The target is an SKP1-like protein from the fabids, a large group of flowering plants. Proteins of the SKP1 family are best known as adaptors that link F-box proteins to cullin in ubiquitin ligases.

Target sequence: MSSSKKITLVSSDGEVFEVEEAVVMEAAAIKRMIEDDCADGKIPLPNVKSKTLSKILEYCMKHAEDKDAAGNLKSFDSDFMKVDTNTLYDLLMAANYLEIKKLLGLCCQTVTDMIKGKTPEQIRETFNIKNDFSAEEEDEIRNQNKWAFE

The site lies in the C-terminal half of this chain. It is mostly helical and combines three kinds of surface: greasy and aromatic residues (Tyr89, Met93, Val111, Ile115, Ile123, Phe127, Phe133, Ile141, Phe149), acidic ones (Asp90, Glu137, Glu138, Glu140) and a few basic ones (Lys116, Lys118, Arg124). Loops around Asn47, Lys116 and Asn131 border it.

The binder is a 94-residue minibinder that meets the target through two helices, called here the first and the second. All structures and binding outcomes below are computed by a model; none is measured.

Starting binder sequence: MSELEEIIEVIYYALPYLERELKRKAKEQLEEMFEDYLEILEEDDDDDDDEEAEERFIKKVIEQIKNLIKLYKELKKSIVDNYFEDYEEKKEKQ

Computed backbone of the complex, before any changes:
Amino acid sequence: MSSSKKITLVSSDGEVFEVEEAVVMEAAAIKRMIEDDCADGKIPLPNVKSKTLSKILEYCMKHAEDKDAAGNLKSFDSDFMKVDTNTLYDLLMAANYLEIKKLLGLCCQTVTDMIKGKTPEQIRETFNIKNDFSAEEEDEIRNQNKWAFE
Amino acid sequence: MSELEEIIEVIYYALPYLERELKRKAKEQLEEMFEDYLEILEEDDDDDDDEEAEERFIKKVIEQIKNLIKLYKELKKSIVDNYFEDYEEKKEKQ
Repeated sequence: MSSSKKITLVSSDGEVFEVEEAVVMEAAAIKRMIEDDCADGKIPLPNVKSKTLSKILEYCMKHAEDKDAAGNLKSFDSDFMKVDTNTLYDLLMAANYLEIKKLLGLCCQTVTDMIKGKTPEQIRETFNIKNDFSAEEEDEIRNQNKWAFE
Repeated sequence: MSELEEIIEVIYYALPYLERELKRKAKEQLEEMFEDYLEILEEDDDDDDDEEAEERFIKKVIEQIKNLIKLYKELKKSIVDNYFEDYEEKKEKQ
């Protein structure tokens, strides 16, 4: 029984996920909760919705399975990050909360890649953010940073 | 010198937008946590259990705020480091 021990995760919207303990050892927060578990074995995750948790577990399962196949993991990671901006932010916050360092780094790099080479206007559009800078402030910033957008 | 100032301003122009979006997402999570807390109060028959539920809710809120601060620092660092890395590479190719 010890080689296939299962744990139960409960998302913020109440969905139940049964996973092998080994799958979630990359999540330091979950690892600590497992070490504190007495008998019941249910680990509530009050700030992670089921949709996000499902994607987190997909990542964790793949990385636990293929830790030696670096080429496969790079391709998987690239495809995994082909998500809309809302999903990206949800993954970013969940990876930080669960302390999944590799996934957090992947998410941070993805956000960084999305802003590289873009003007302030393009960044705002990419993240669907309302612009609060005055026209004068925008022009000054744009003119000072033209070299960055060649 | 002027090129470095331009890079820093591009980064600082982007950071307020990202911070605002992270705060928006965090606010949504806190609102959901509060709704869950209210639901617990309604299911429990009142009285002494309400104080324990309040303490757990406050602890979760504090934890969420600490996590948000940590996340913003990590994201900010990642963006800044990547831009300085690119700047140094461009200078070496000159």

The starting binder has no reliable predicted placement on the target, so its contacts cannot be described. It serves as the first parent.

### Variant 1: K25R, S78T

K25R lies on the first helix and S78T on the second. Neither old residue has a dependable contact to report.

K25R with S78T, and predicted binding to the target: sharply upward. The variant becomes the parent. Arg25 now hydrogen-bonds to the target's Asn86, forms a salt bridge with Asp90 and lies against Tyr89 and Met93, while Thr78 touches Cys108. Arginine plausibly suits this spot because it pairs its charge with Asp90 while its long chain covers neighbouring side chains. The two substitutions are not separated.

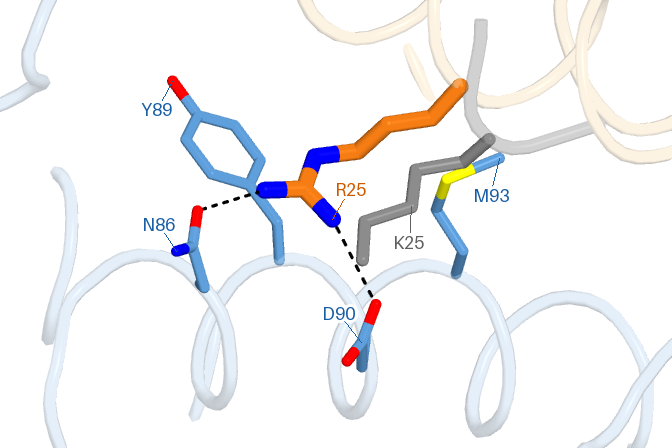
Close-up of K25R, with the old side chain in gray, the new one in orange and the target's Asn86, Tyr89, Asp90 and Met93 in blue. Throughout, dashed lines are the polar contacts of just the one model drawn; the text follows the consensus of the predictions, so the two can differ.

### Variant 2: Q29R, E32N

Both substitutions fall late in the first helix. In the parent, the side chain of Gln29 hydrogen-bonds to the backbone of the target's Asn47 and rests against that residue, and Glu32 forms a salt bridge with Lys49.

When Q29R and E32N are applied, contact with the target should weaken, and the parent stays in place. Arg29 keeps the hydrogen bond but loses the packing, and Asn32 has no lasting contact. Elsewhere, binder Tyr17 gains a hydrogen bond to Arg124 and Arg20 meets Asp132, while Glu9 leaves Pro120. Neutral asparagine cannot replace the charge pairing with Lys49, which may be part of the cost.

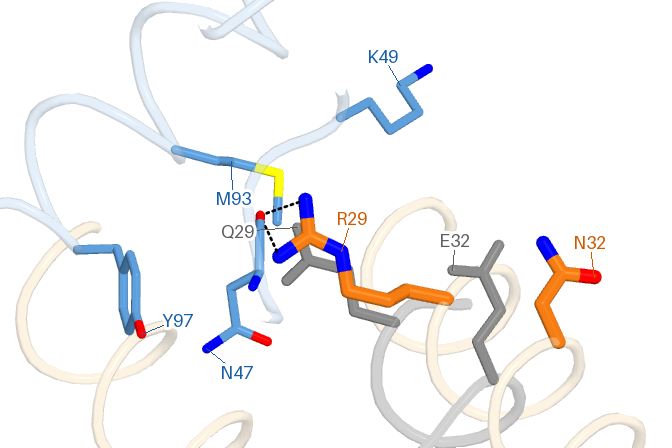
Close-up of Q29R and E32N near the target's Asn47, Lys49, Met93 and Tyr97.

### Variant 3: A14K, I79L

In the parent, Ala14 on the first helix sits against the target's Ile123, and Ile79 on the second helix contacts Thr112 and Ile115.

Following A14K and I79L, the binder–target complex shows severely impaired predicted binding. The parent is retained. The model no longer places the binder dependably, so no new contacts can be read. A long, charged lysine is probably a poor replacement for a small alanine beside greasy Ile123, although the part played by I79L cannot be told apart.

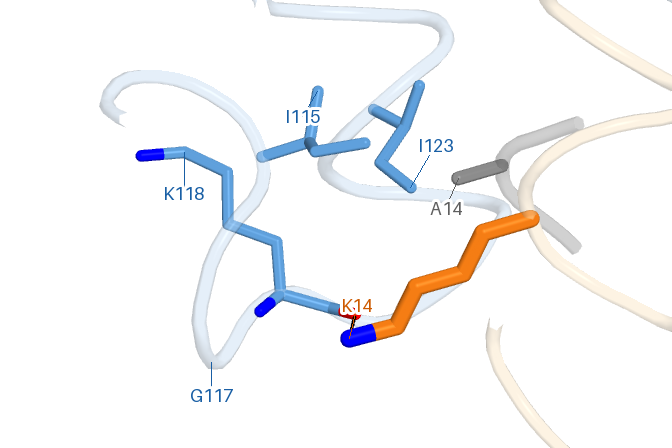
Close-up of A14K near the target's Ile115, Gly117, Lys118 and Ile123.

### Variant 4: Y13D, N67R

Tyr13, on the first helix, lies against the target's Pro120. Asn67, early in the second helix, hydrogen-bonds to Asn96 through its own backbone.

Y13D with N67R, and predicted binding to the target: downward. The parent is unchanged. Asp13 still touches Pro120 and adds a salt bridge with Arg124; Arg67 keeps the backbone hydrogen bond and adds contact with Tyr97. Two contacts disappear elsewhere, Glu9 with Pro120 and Asn82 with Lys116. The local contacts look richer, so they do not explain the decline.

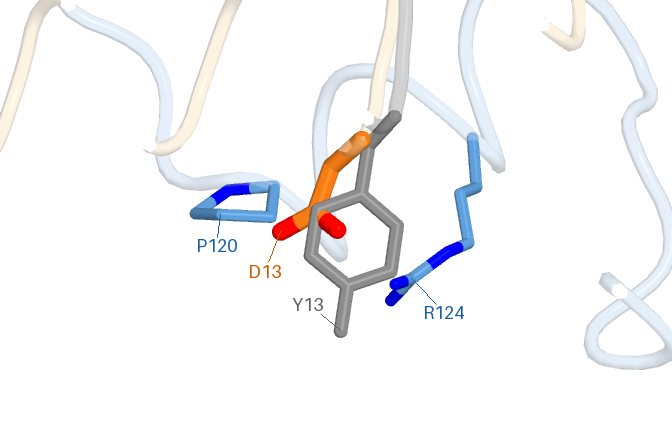
Close-up of Y13D near the target's Pro120 and Arg124.

### Variant 5: V10M, E74R

Val10, near the start of the first helix, contacts the target's Ile115. Glu74, midway along the second helix, contacts Leu104.

When V10M and E74R are applied, contact with the target should weaken; the parent carries on. Met10 now lies against Lys118 instead of Ile115, while Arg74 stays on Leu104. Binder Tyr12 picks up Asn145, and Glu9 loses Pro120. Exchanging a greasy neighbour for a charged one at position 10 may be unfavourable, but E74R could equally be responsible.

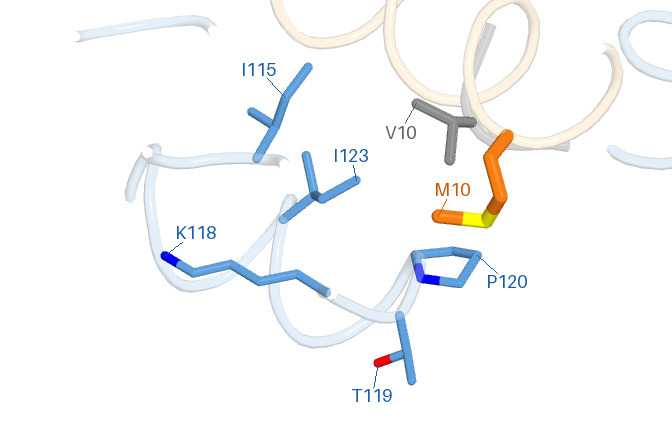
Close-up of V10M near the target's Ile115, Lys118, Thr119, Pro120 and Ile123.

### Variant 6: E74R, L75I

E74R appears again, now beside L75I. In the parent, Glu74 contacts the target's Leu104, and Leu75 sits against Cys108 and Val111.

Following E74R and L75I, the binder–target complex shows impaired predicted binding, and the parent is kept. Arg74 makes only marginal contact with Lys101, Leu104, Gly105 and Cys108, and Ile75 moves its contact to Leu92. Placing arginine near the target's Lys101 brings like charges together, a possible penalty. E74R has now accompanied two declines, though never alone.

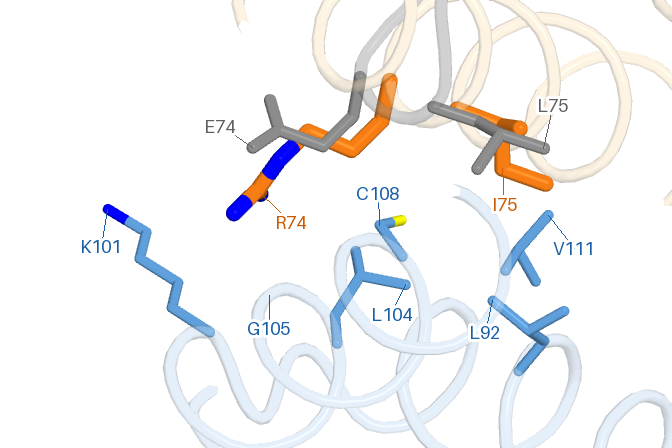
Close-up of E74R and L75I near the target's Leu92, Lys101, Leu104, Gly105, Cys108 and Val111.

### Variant 7: E21I, E32K, K76E

Glu21, in the middle of the first helix, contacts the target's Tyr89. Glu32 holds its salt bridge with Lys49, and Lys76 on the second helix has no lasting contact.

E21I with E32K and K76E, and predicted binding to the target: upward. This variant becomes the parent. Ile21 touches Tyr89, Phe127 and Phe133, whereas Lys32 and Glu76 have no steady partner. Contacts of Glu9 with Pro120, Leu22 with Tyr89 and Asn82 with Lys116 are lost. Greasy isoleucine probably suits this aromatic patch better than charged glutamate. The loss of the Lys49 salt bridge is evidently tolerated in this combination.

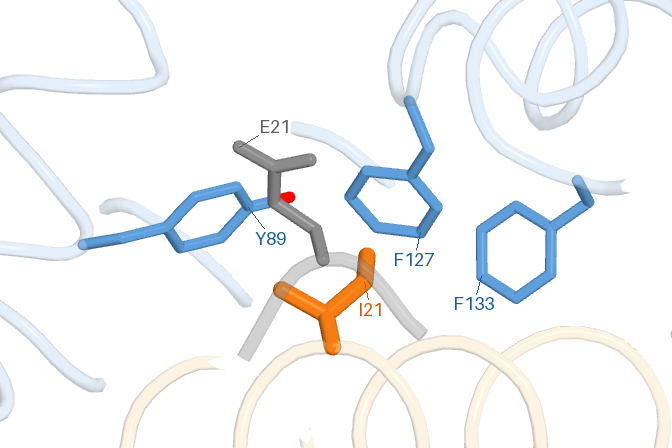
Close-up of E21I near the target's Tyr89, Phe127 and Phe133.

### Variant 8: P16T, N82T

Pro16, on the first helix, rests against the target's Ile141. Asn82, on the second, hydrogen-bonds to Gln109 and touches Thr112.

When P16T and N82T are applied, contact with the target should strengthen, and the variant becomes the parent. Thr16 keeps Ile141 and adds a hydrogen bond to Asn145; Thr82 keeps Thr112 but gives up the bond to Gln109. Binder Tyr13 gains Asn145 and Phe149, and Tyr17 exchanges Ile129 for Phe127, while Tyr83 leaves Lys116. Threonine's hydroxyl, which proline lacks, may help near Asn145.

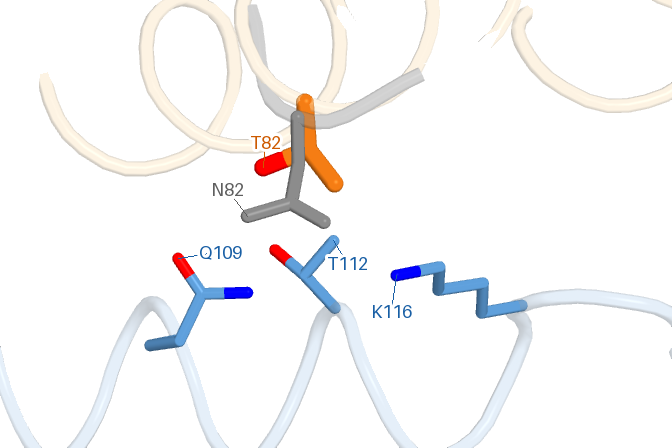
Close-up of N82T near the target's Gln109, Thr112 and Lys116.

### Variant 9: Y17E, L18F, K70V

Tyr17 and Leu18 are central to the first helix. Tyr17 contacts the target's Arg124, Phe127, Phe133, Glu138 and Ile141 and hydrogen-bonds to Glu138; Leu18 sits against Val111 and Phe127. On the second helix, the Lys70 side chain hydrogen-bonds to the backbone of Asn96.

Following Y17E, L18F and K70V, the binder–target complex shows severely impaired predicted binding. The parent stands. Glu17 retains only a salt bridge with Arg124, Phe18 shifts to Tyr89, Val111 and Ile115, and Val70 is marginal near Asn96. One new charge pair probably does not repay the broad aromatic contact that tyrosine made.

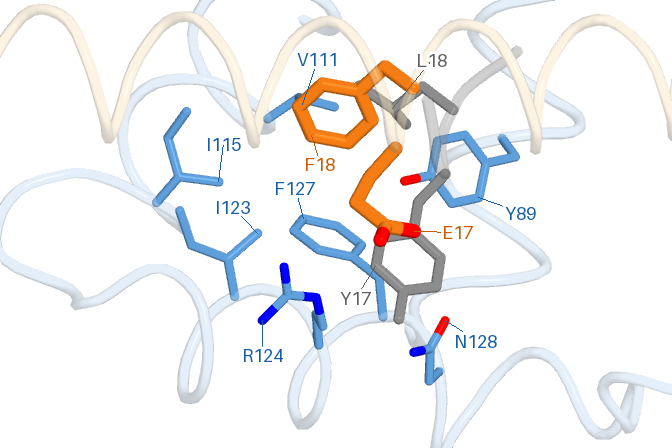
Close-up of Y17E and L18F near the target's Tyr89, Val111, Ile115, Ile123, Arg124, Phe127 and Asn128.

### Variant 10: A14F, I21F, K70H

In the current parent, Ala14 contacts the target's Ile115, Ile21 lies among Tyr89, Phe127, Asn131 and Phe133, and Lys70 again bonds to the backbone of Asn96.

A14F with I21F and K70H, and predicted binding to the target: sharply downward. The parent remains. Phe14 reaches both Ile115 and Ile123, and His70 keeps a hydrogen bond to Asn96, but Phe21 holds only Tyr89. Binder Tyr13 loses Asn145 and Phe149, and Thr16 loses its bond to Asn145. Phenylalanine is greasy too, so size rather than polarity may be the problem at position 21.

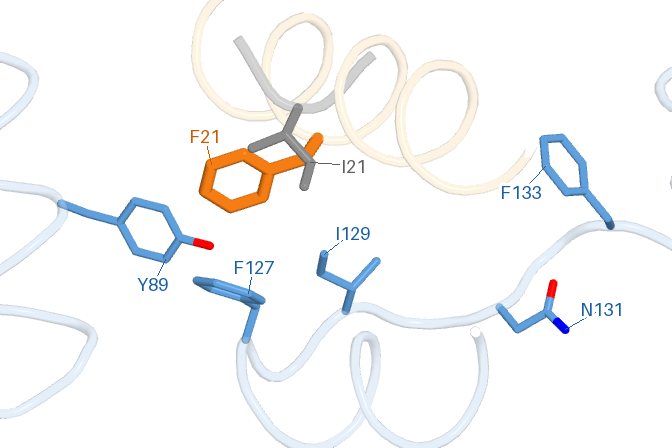
Close-up of I21F near the target's Tyr89, Phe127, Ile129, Asn131 and Phe133.

### Variant 11: L18Y, I21E, R25V

All three substitutions are on the first helix. Leu18 contacts the target's Val111 and Phe127; Ile21 contacts Tyr89, Phe127, Asn131 and Phe133; Arg25 bonds to Asn86 and Asp90 and covers Tyr89 and Met93.

When L18Y, I21E and R25V are applied, contact with the target should weaken greatly, so the parent is kept. The whole predicted pose shifts. Tyr18 gains a hydrogen bond to the backbone of Val111 and touches Tyr89 and Ile115, Glu21 keeps only Tyr89, and Val25 keeps Tyr89 and Met93 without the polar bonds. Valine cannot pair with Asp90, a likely but not isolated loss.

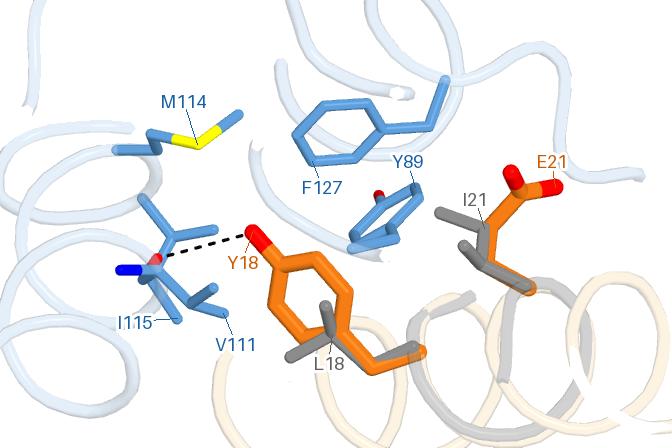
Close-up of L18Y and I21E near the target's Tyr89, Val111, Met114, Ile115 and Phe127, with the old binder laid onto the new pose.

### Variant 12: E9D, R24A, L71A

Glu9 touches the target's Pro120. Arg24 forms a salt bridge with Glu137 and hydrogen-bonds to the backbone of Asn131. On the second helix, Leu71 covers Leu92, Met93 and Asn96.

Following E9D, R24A and L71A, the binder–target complex shows severely impaired predicted binding, and the parent holds. Asp9 moves to Phe149, Ala24 has no lasting contact, and Ala71 keeps only Asn96. Alanine is too short to replace either larger side chain, which fits the decline without showing which loss matters more.

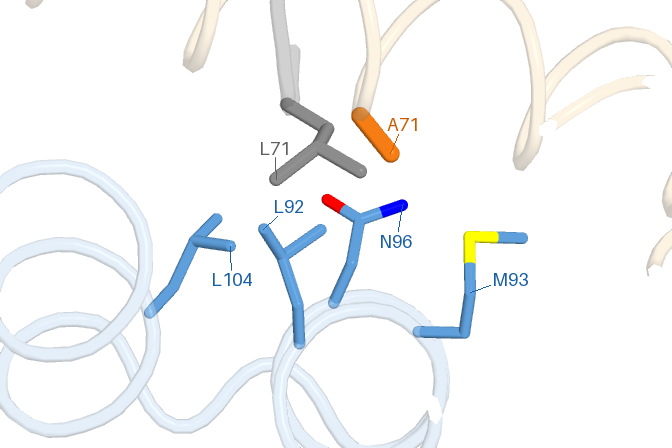
Close-up of L71A near the target's Leu92, Met93, Asn96 and Leu104.

### Variant 13: L18K, L75R

One leucine on each helix is replaced by a basic residue. Leu18 sits against the target's Val111 and Phe127, and Leu75 against Cys108 and Val111.

L18K with L75R, and predicted binding to the target: sharply downward. The parent is unchanged. The binder's placement is no longer dependable, so the new side chains have no contacts to describe. Putting positive charge where both leucines met a greasy surface is the probable difficulty.

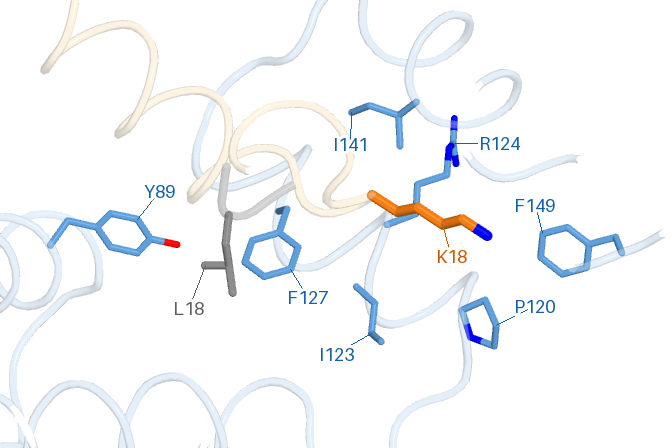
Close-up of L18K, with the variant laid onto the earlier design's pose, near the target's Tyr89, Pro120, Ile123, Arg124, Phe127, Ile141 and Phe149.

### Variant 14: I8K, Y13L, T16G

These substitutions line the early first helix. Ile8 is only marginally near the target's Trp147. Tyr13 contacts Pro120, Ile141, Asn145 and Phe149, and Thr16 contacts Ile141 and bonds to Asn145.

When I8K, Y13L and T16G are applied, contact with the target should strengthen, and the variant becomes the parent. Lys8 lies against Phe149, Leu13 against Pro120 and Ile123, and Gly16 is marginal near Ile141 and Gln144. Binder Tyr17 also gains Ile123, and Glu19 gains a hydrogen bond to Gln144, while Thr78 loses Gln109. Leucine's greasy side chain plausibly suits Pro120 and Ile123, but the three contributions are not separated.

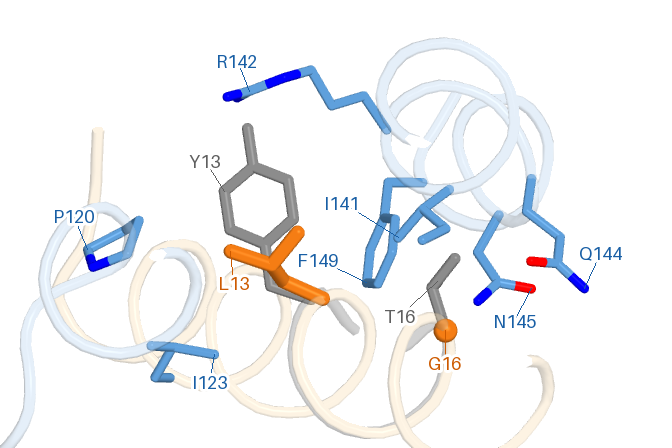
Close-up of Y13L and T16G near the target's Pro120, Ile123, Ile141, Arg142, Gln144, Asn145 and Phe149.

### Variant 15: Y17D, R20K, N67D

Tyr17 now contacts the target's Ile123 as well as its earlier partners. Arg20 touches Phe133 and Ile141 and forms a salt bridge with Glu140. Asn67 keeps its backbone hydrogen bond to Asn96.

Following Y17D, R20K and N67D, the binder–target complex shows severely impaired predicted binding. The parent is retained. Asp17 holds Arg124 by a salt bridge and touches Ile129, Lys20 keeps its two greasy contacts without the salt bridge, and Asp67 behaves as Asn67 did. Short, charged aspartate probably cannot stand in for tyrosine among the aromatic residues.

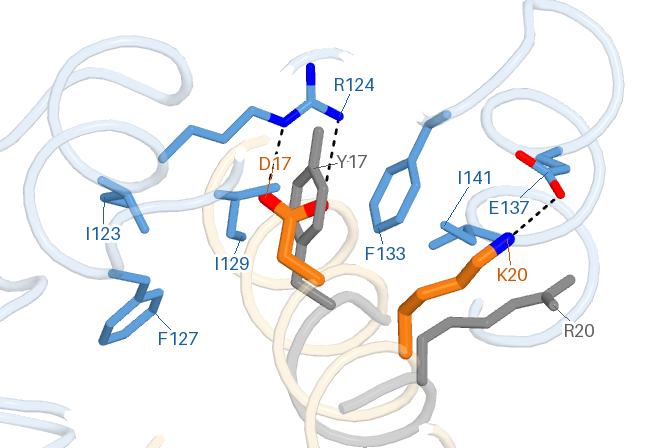
Close-up of Y17D and R20K near the target's Ile123, Arg124, Phe127, Ile129, Phe133, Glu137 and Ile141.

### Variant 16: Y17F, R24S, Y83G

Tyr17 keeps its broad contacts and its hydrogen bond to the target's Glu138. Arg24 bonds to the Asn131 backbone and Glu137 and touches Phe133. Tyr83, late in the second helix, lies against Ile115 and Lys116 and bonds to the Ile115 backbone.

Y17F with R24S and Y83G, and predicted binding to the target: downward. The parent stays. Phe17 keeps most of the greasy contact but loses Glu138, and neither Ser24 nor Gly83 has a lasting contact. Binder Arg20 newly pairs with Glu137. The smaller residues at 24 and 83 give up both packing and polar bonds, a plausible cost that phenylalanine's missing hydroxyl may add to.

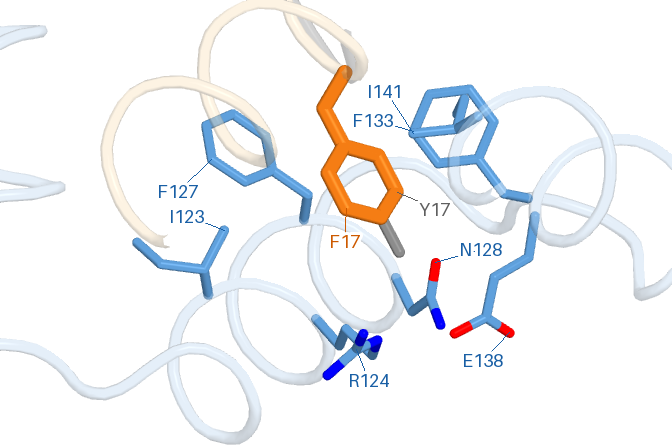
Close-up of Y17F near the target's Ile123, Arg124, Phe127, Asn128, Phe133, Glu138 and Ile141.

### The selected design

The best predicted design is the variant that introduced I8K, Y13L and T16G. It also carries E21I, K25R, E32K, K76E, S78T and N82T, and is predicted to bind far better than the starting binder.

Final binder sequence: MSELEEIKEVIYLALGYLERILKRRAKEQLEKMFEDYLEILEEDDDDDDDEEAEERFIKKVIEQIKNLIKLYKELEKTIVDTYFEDYEEKKEKQ

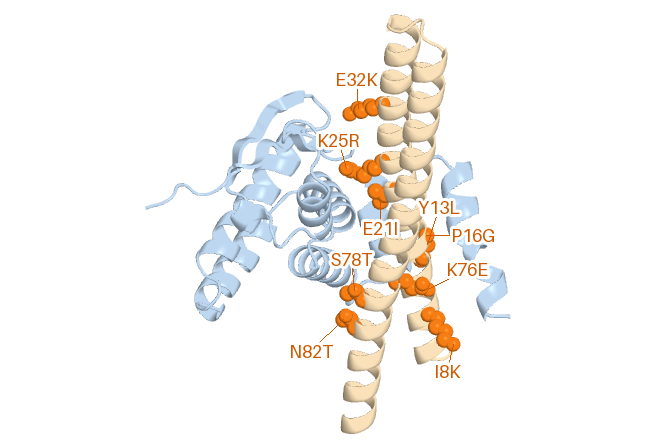
The whole final complex, with the target in pale blue, the binder in pale orange and the side chains that differ from the start as orange spheres.

### What this target wants from a binder

The predictions favor a first helix with a greasy face and charged flanks. Tyr17 is its best-supported position: glutamate, aspartate and phenylalanine all accompany declines, the mildest with phenylalanine, which keeps the aromatic ring. Leu18 and Ile21 call for greasy side chains of moderate size, since larger or charged replacements appear only in much weaker variants. Position 14 favors small alanine, and position 13 accepts leucine or tyrosine but fares worse with aspartate.

Around this face, arginine is favored at 25 to meet Asp90 and at 24 to meet Glu137. On the second helix, Leu71 and Leu75 supply greasy contact, and Tyr83 reaches Ile115 and Lys116. Arginine at 74 is best avoided, near Lys101. Positions 16 and 32 look more forgiving, as contacts lost there accompany gains.

Most of these substitutions were tried in combination, so each lesson remains an inference. The predictions favor keeping the greasy core intact, matching charges at its edge, and not trading broad contact for a single salt bridge.